A minibinder against a Caldicellulosiruptor nucleic acid binding protein

The binder covers a largely helical surface of its target, a nucleic acid binding protein from Caldicellulosiruptor. Leucine, isoleucine and methionine side chains form a nonpolar patch there, edged by charged and polar residues. All structures and binding effects described here are computed predictions, not measurements.

Target sequence: MIVVSNTTPIIAFAKINRLEILEYLFGRIYISEGVYKELISNKKFIFEIEQITKSSFIIVKEAKNRLAVELIQKMHGLNMGESESIILFKELGGDLLIMDEKKGRKVASSLDIELTGTLGILLKAKQEGIIIELKPILEKLIESNIRISHELYKEILKSANEMF

Starting binder, 86 residues: MSFFDELLGLSSSTRKLFKKIFKFLKDFLEAKRSGNKSKASKAASKLLKVVLKVENDETQQKFLKEVLKYLNDGDADDFLDELEDI

Predicted starting complex, target first:
Amino acid sequence: MIVVSNTTPIIAFAKINRLEILEYLFGRIYISEGVYKELISNKKFIFEIEQITKSSFIIVKEAKNRLAVELIQKMHGLNMGESESIILFKELGGDLLIMDEKKGRKVASSLDIELTGTLGILLKAKQEGIIIELKPILEKLIESNIRISHELYKEILKSANEMF
Amino acid sequence: MSFFDELLGLSSSTRKLFKKIFKFLKDFLEAKRSGNKSKASKAASKLLKVVLKVENDETQQKFLKEVLKYLNDGDADDFLDELEDI
Repeated sequence: MIVVSNTTPIIAFAKINRLEILEYLFGRIYISEGVYKELISNKKFIFEIEQITKSSFIIVKEAKNRLAVELIQKMHGLNMGESESIILFKELGGDLLIMDEKKGRKVASSLDIELTGTLGILLKAKQEGIIIELKPILEKLIESNIRISHELYKEILKSANEMF
Repeated sequence: MSFFDELLGLSSSTRKLFKKIFKFLKDFLEAKRSGNKSKASKAASKLLKVVLKVENDETQQKFLKEVLKYLNDGDADDFLDELEDI
């Protein structure tokens, strides 16, 4: 299974100190060089950066078709991380793309790319018994300034049988 | 050697690929100019699908670079009309 991730899901799992969930579910994940650079450049998150750089399951690869990356950015208004992740996914013959951003997900879906996101991964992790309760993890994400709408919070807890 | 002369020297399958790229680029630019966001989005998706088939070799990347030039400049009409004649 070839899994590619964008920046935001990796930051989210690093912020809550649960990067191991990604390794357990997927084994290896691939990120572009631009995504890696974005991940390690945020000086506010020294501990998150250490977790990410120590994670041998996170494999950095170059998206080789640089002109296609530029084309995607200009035609769809995606940032570098989103654009590189989509191109790298295609170059590797990927099976699953981890991406949270709405615009990037829309482009990926139009290319028939199979998608998941941070919350979908957490729901899967509970279903497989990796986490016992989803609610405390969602609260840690919110405390870490990961935006989750009130409606999405309720919906995911209901799906996890944690909504009363 | 002109861009068109180089294009004609490519394999039949590669020429067809780049003809599709320029067709969808034209569709995208026309939709953008008319303000039709839905049509522009559909043309952009079609163009991207064909661009993803471009091989990572020097010759094909050179032609993809020309696509980017016309996309950035917005001045593709004369070029696309000339291409349709071949």

At the outset, the binder's third helix lies across target Ala68, Leu71, Ile72, Met75, Lys90, Ser110 and Leu111. Its fourth helix runs along target Leu67 to Met75, and its second helix reaches Met75 through binder Phe28. Mutations always refer to the binder, and each mutant is made from and compared with the running best, initially this starting design.

1. The pair L52Q and V54N is predicted to diminish binding. In the starting design, binder Leu52 rests against target Lys90 and Leu111, while its third-helix neighbour Val54 only grazes target Asn65. The mutant cannot be placed reliably on the target. Exchanging two hydrocarbon side chains for amides may weaken nonpolar packing, though neither mutation is tested alone.

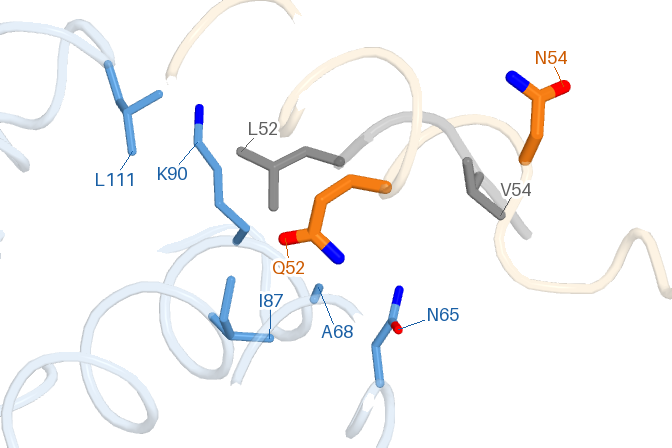
L52Q and V54N near target Asn65, Lys90 and Leu111, with old side chains in gray, new ones in orange and target residues in blue. Each close-up shows one of several predicted models, with close polar atoms joined by dashes; a bond that most other predictions lack is treated as absent in the text.

2. L52F alone leaves the score essentially unchanged. The ring keeps the leucine's contacts with target Lys90 and Leu111 and extends to Ile86 and Ile87, but binder Lys49 loses its hydrogen bond to the backbone of target Ser110. Gain and loss may cancel, and the starting design stays in place.

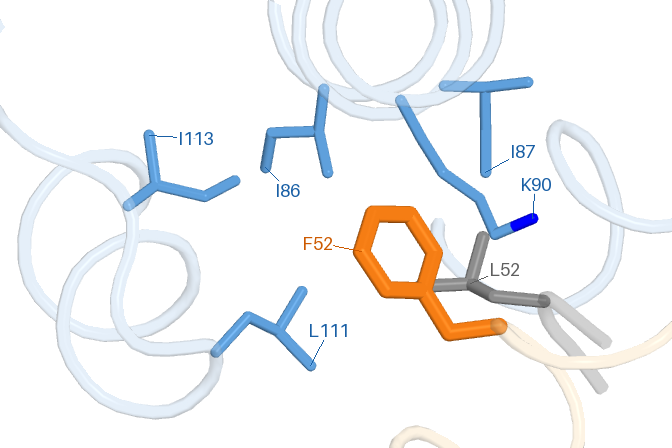
L52F beside target Ile86, Ile87, Lys90 and Leu111.

3. Together, V51L, L52R and L68Y are far inferior by the score. Binder Val51 ordinarily meets target Ala68 and Leu71, Leu52 meets Lys90 and Leu111, and Leu68 of the fourth helix meets Leu67, Glu70 and Leu71. No dependable bound arrangement emerges. Crowding at positions 51 and 68 is a possible cause, as is a positive charge next to target Lys90.

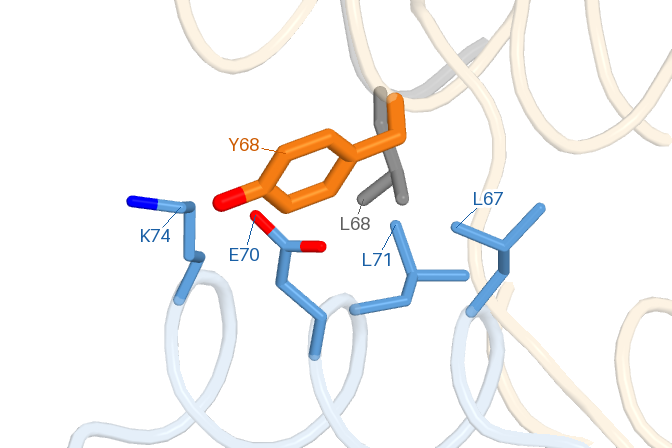
L68Y, with the mutant laid onto the earlier design's pose, near target Leu67, Glu70, Leu71 and Lys74.

4. F28L, L48Q and L64I are jointly predicted to diminish binding. The original side chains cover three parts of the target: Phe28 lies on Met75, Leu48 on Ile72 and Leu111, and Leu64 on Leu67. The mutant's position is too uncertain to assign contacts. An amide at position 48 would be a poor match for its nonpolar neighbours, but the other mutations may contribute.

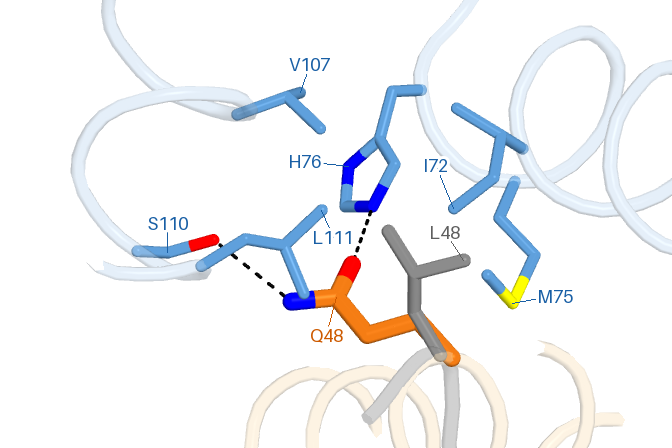
L48Q among target Ile72, Met75, His76 and Leu111.

5. D81E makes no appreciable difference to predicted binding and is not retained. The position lies in the binder's fifth helix, where neither aspartate nor the longer glutamate holds a steady contact with the target.

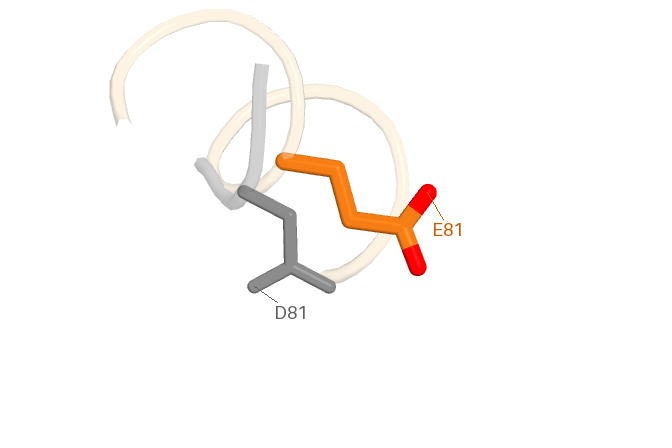
D81E, with no target residue close enough to be drawn.

6. The mutant with L47F, K49I and L71I is about level with the running best by the score. Phe47 adds target Leu71 to the existing Met75 contact, and binder Ile71 adds target Lys74 to its own contact with Met75. Ile49 still touches target Leu111 but cannot form the lysine's hydrogen bond to Ser110. Elsewhere, the backbone of binder Ala44 bonds to target His76, and binder Leu68 trades target Leu67 for Lys74. The contacts shift without a net benefit, and the mutations are dropped.

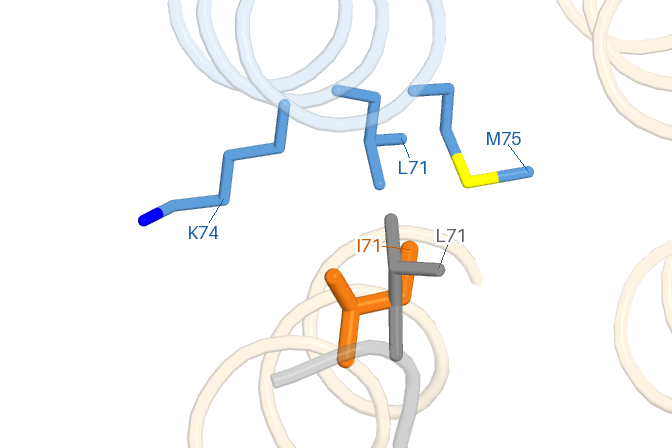
L71I beside target Leu71, Lys74 and Met75.

7. L47A with L64M is predicted to boost binding. Ala47 still touches target Met75, Met64 takes over the contact with target Leu67, and binder Leu25 now reaches Met75 as well. The smaller residue at 47 may let the binder settle differently around Met75, or the flexible methionine may fit Leu67 better. Both mutations enter the running best.

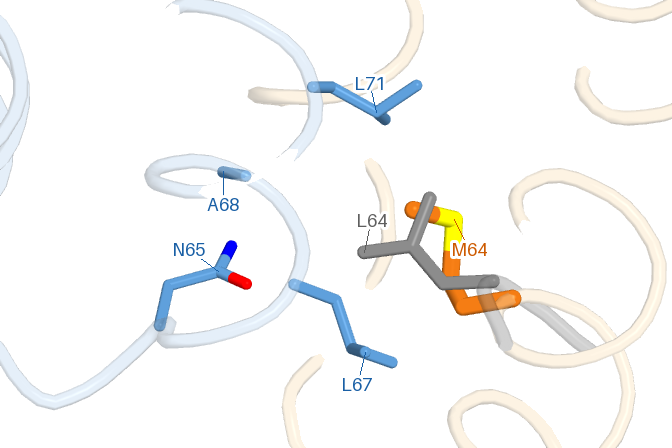
L64M near target Asn65, Leu67, Ala68 and Leu71.

8. F28A, on its own, is inferior by the score. Phenylalanine lies against target Met75, whereas alanine scarcely reaches it, and binder Ala47 loses its hold on that residue too. Aromatic rings pair well with methionine's polarizable sulfur, so this single mutation suggests that the ring supports the packing around Met75.

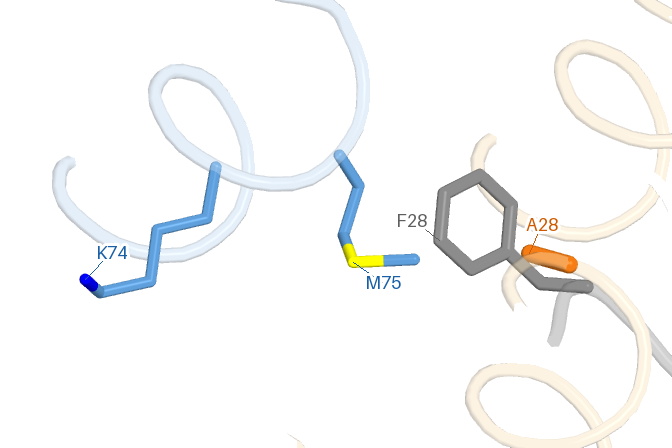
F28A facing target Lys74 and Met75.

9. Combining F28Q, Q61I and L71F is predicted to diminish binding sharply. Beforehand, binder Phe28 and Leu71 both press on target Met75, the latter also touching target Leu71 and Lys74, while binder Gln61 brushes Asn65 and Leu67. The model offers no trustworthy pose afterwards. Loss of the ring at 28 fits the preceding result, and extra bulk at binder position 71 may add to the damage.

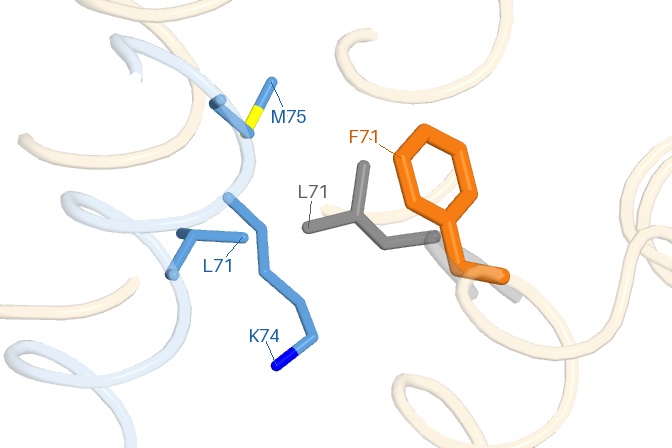
L71F near target Leu71, Lys74 and Met75.

10. L52F, now made alongside Ala47 and Met64, is superior by the score and joins the running best. In this background Leu52 touches only target Lys90, and the ring adds Ile87 and Leu111. Binder Lys49 gains a salt bridge to target Asp112, and binder Leu48 and Lys65 gain target Leu71 and Leu67 respectively, although Val51 loses Ala68. The same mutation was neutral in mutant 2, so its value appears to depend on how the surrounding residues seat the helix.

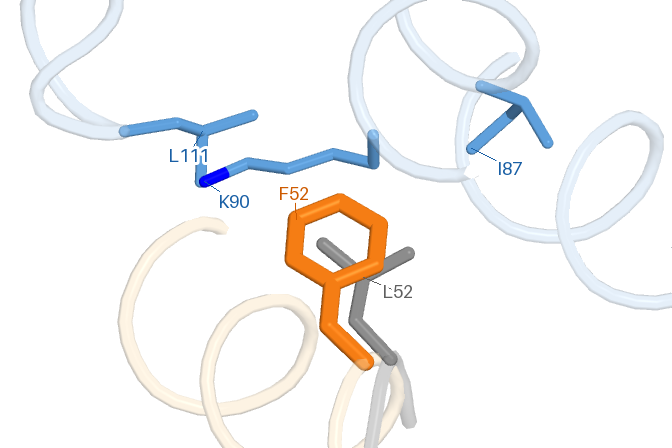
L52F against target Ile87, Lys90 and Leu111.

11. A large drop in predicted binding follows F28N, L68I and N72E. Asn28 still touches target Met75, but without an aromatic face. Ile68 keeps target Glu70 and Leu71 while exchanging Leu67 for Lys74, and Glu72 turns a hydrogen bond with Lys74 into a salt bridge. An exposed ion pair competes with water, and this one probably cannot offset the altered nonpolar packing.

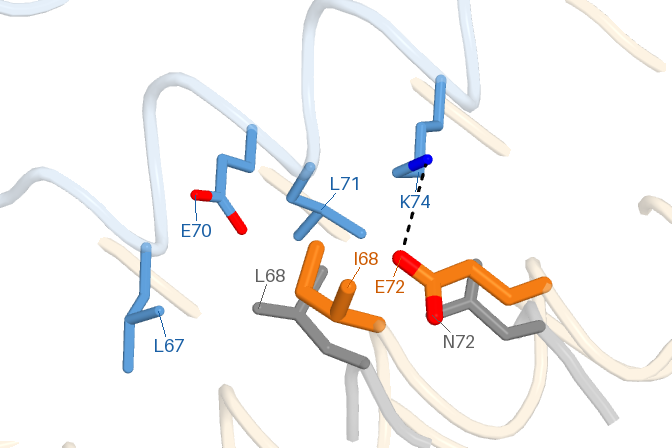
L68I and N72E along target Leu67, Glu70, Leu71 and Lys74.

12. M64V and L68M make a mutant that is far inferior by the score. Val64 remains on target Leu67, but Met68 lets go of it, keeping only Glu70 and Leu71. Binder Val67 also loses target Leu71 and binder Leu71 loses target Lys74, while Val51 regains Ala68. The fourth helix appears less well seated, perhaps partly because valine is short and favors helices less than methionine does.

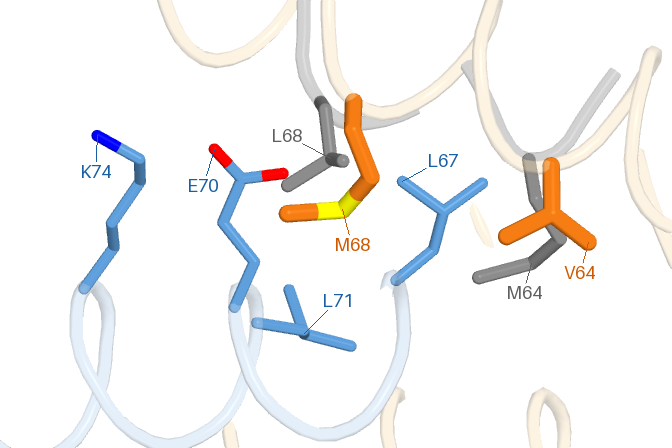
L68M and M64V beside target Leu67, Glu70, Leu71 and Lys74.

13. S41I, K49F and V51I, all in the third helix, are predicted to diminish binding. Position 41 moves from a glancing contact with target His76 to packing on Lys106. Phe49 touches target Leu111 and Asp112 but forfeits the salt bridge, and Ile51 only skims target Leu71, where valine sat firmly. Despite some new contacts elsewhere, binder Leu25 loses target Met75 and Phe52 loses Leu111, so the added hydrocarbon seems to disturb the existing fit.

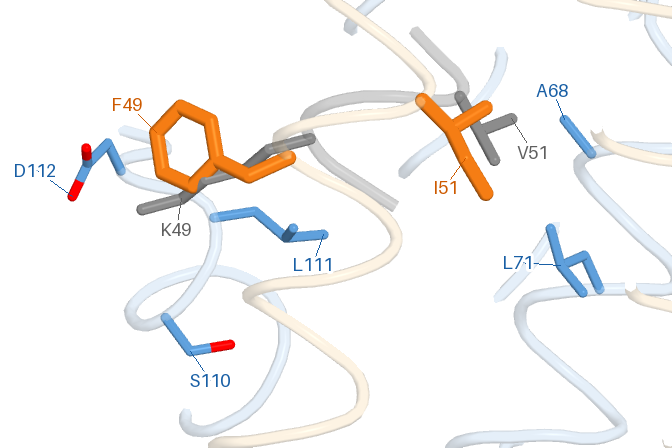
K49F and V51I near target Ala68, Leu71, Leu111 and Asp112.

14. With S2T, F28Y and L48M, the mutant is superior by the score and becomes the running best. Tyr28 preserves the ring against target Met75 and adds a hydrogen bond to that residue's backbone. Met48 meets target Leu71, Ile72 and Met75, just as leucine did, and loop position 2 makes no lasting target contact in either form. The new bond is a plausible source of the gain, but no mutant isolates it.

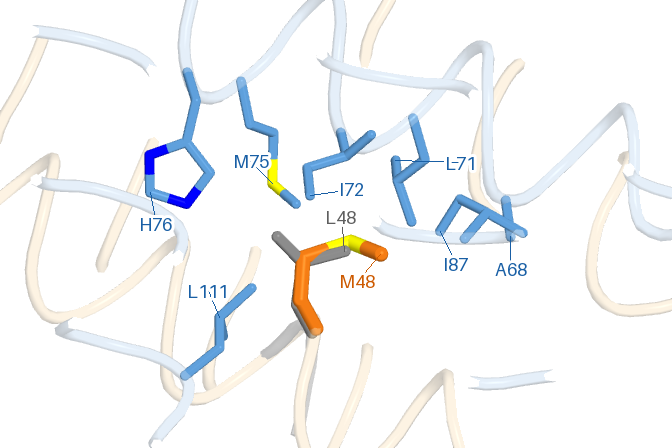
L48M among target Leu71, Ile72, Met75 and Leu111.

15. L25M, K49S and L68W are predicted to diminish binding greatly. Position 25 shifts from target Met75 to Leu71, and the short Ser49 gives up the Asp112 salt bridge and hardly reaches Leu111. Trp68 lies on target Leu71 and Lys74, abandoning Leu67 and Glu70. Binder Lys65 also loses target Leu67, and Asn72 its hydrogen bond to Lys74, which suggests that the bulky indole displaces the fourth helix.

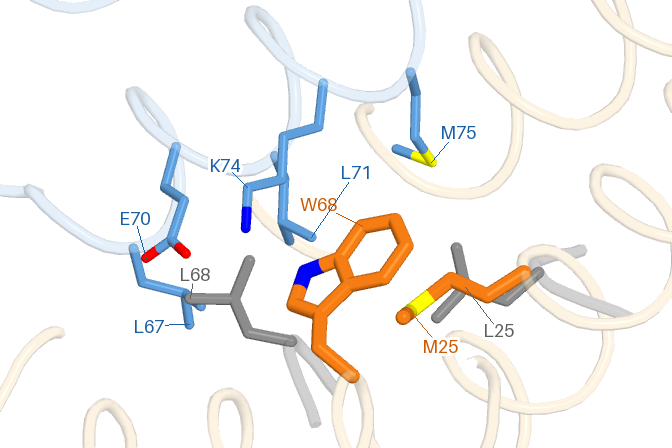
L68W and L25M near target Leu67, Leu71, Lys74 and Met75.

16. The combination of M48I, V51F and N72D is much inferior by the score. Ile48 exchanges target Met75 for Leu111, Phe51 spreads from target Leu71 onto Leu67 and Ala68, and Asp72 forms a salt bridge with Lys74 in place of a hydrogen bond. Meanwhile binder Phe52, Val67 and Leu71 lose target Leu111, Leu71 and Met75 respectively. The ring at 51 may act as a wedge, making contacts at the expense of its neighbours.

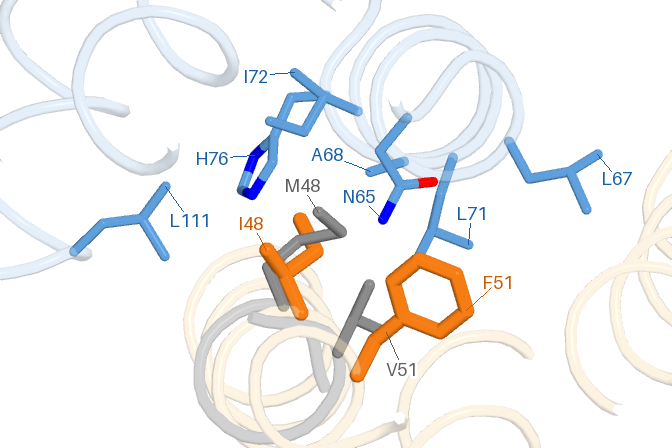
M48I and V51F facing target Leu67, Ala68, Leu71, Ile72 and Leu111.

17. F18W, S34A and E55M are predicted to boost binding, and all are kept. Positions 18 and 34, in the second helix, have no steady target contact before or after. In the loop following the third helix, Glu55 likewise had none, but Met55 lies against target Asn65 and Lys90, and binder Asn56 gains a hydrogen bond to Asn65. Binder Met48, Val51 and Phe52 give up target Met75, Leu71 and Ile87 respectively. Engaging the loop may outweigh these losses, although the other two mutations could act through the binder's fold.

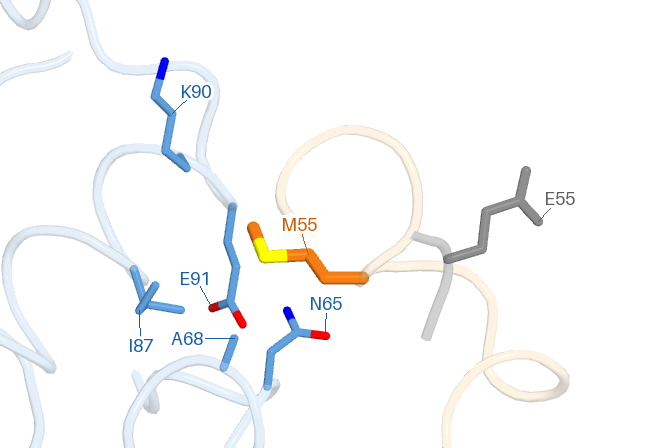
E55M near target Asn65, Ile87, Lys90 and Glu91.

Mutant 17 is the best design overall, far superior to the start by the score and with a confidently modelled interface. It carries S2T, F18W, F28Y, S34A, L47A, L48M, L52F, E55M and L64M.

Final binder: MTFFDELLGLSSSTRKLWKKIFKFLKDYLEAKRAGNKSKASKAASKAMKVVFKVMNDETQQKFMKEVLKYLNDGDADDFLDELEDI

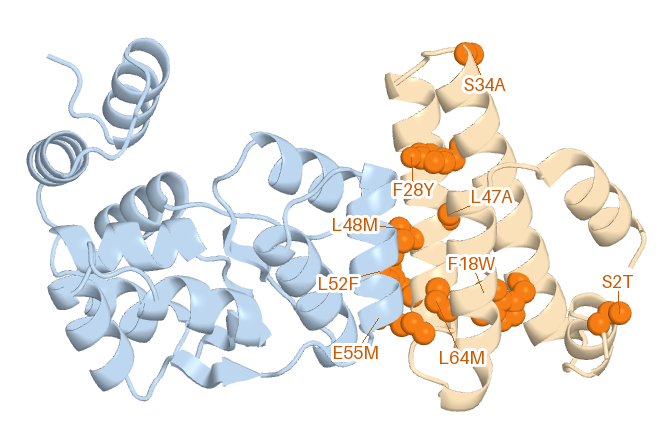
The whole final complex, with the target in pale blue, the binder in pale orange and side chains that differ from the start as orange spheres.

The predictions favor a binder that covers target Leu67, Leu71, Ile72 and Met75 with closely fitted nonpolar side chains. On the binder, this means an aromatic ring at 28 against Met75, with small residues at 44 and 47, methionine or leucine at 48 against Leu71 and Ile72, and Met64, Leu68 and Leu71 along the fourth helix. Phenylalanine at 52, in a suitable background, and methionine at 55 extend the cover to target Lys90, Leu111 and Asn65. Polar partners belong at the rim: binder Ser45 for target His76 and Ser110, Lys49 for Asp112, Asn56 for Asn65, and Asn72 for Lys74.

The predictions disfavor removing the ring at 28, placing polar side chains at 48 or 52, enlarging Val51 and replacing Leu68. Acidic residues at 72 form a salt bridge, yet appear only in much poorer mutants. Apart from the loss of the ring at 28, these cautions rest wholly on combined mutations, so they are patterns rather than isolated effects.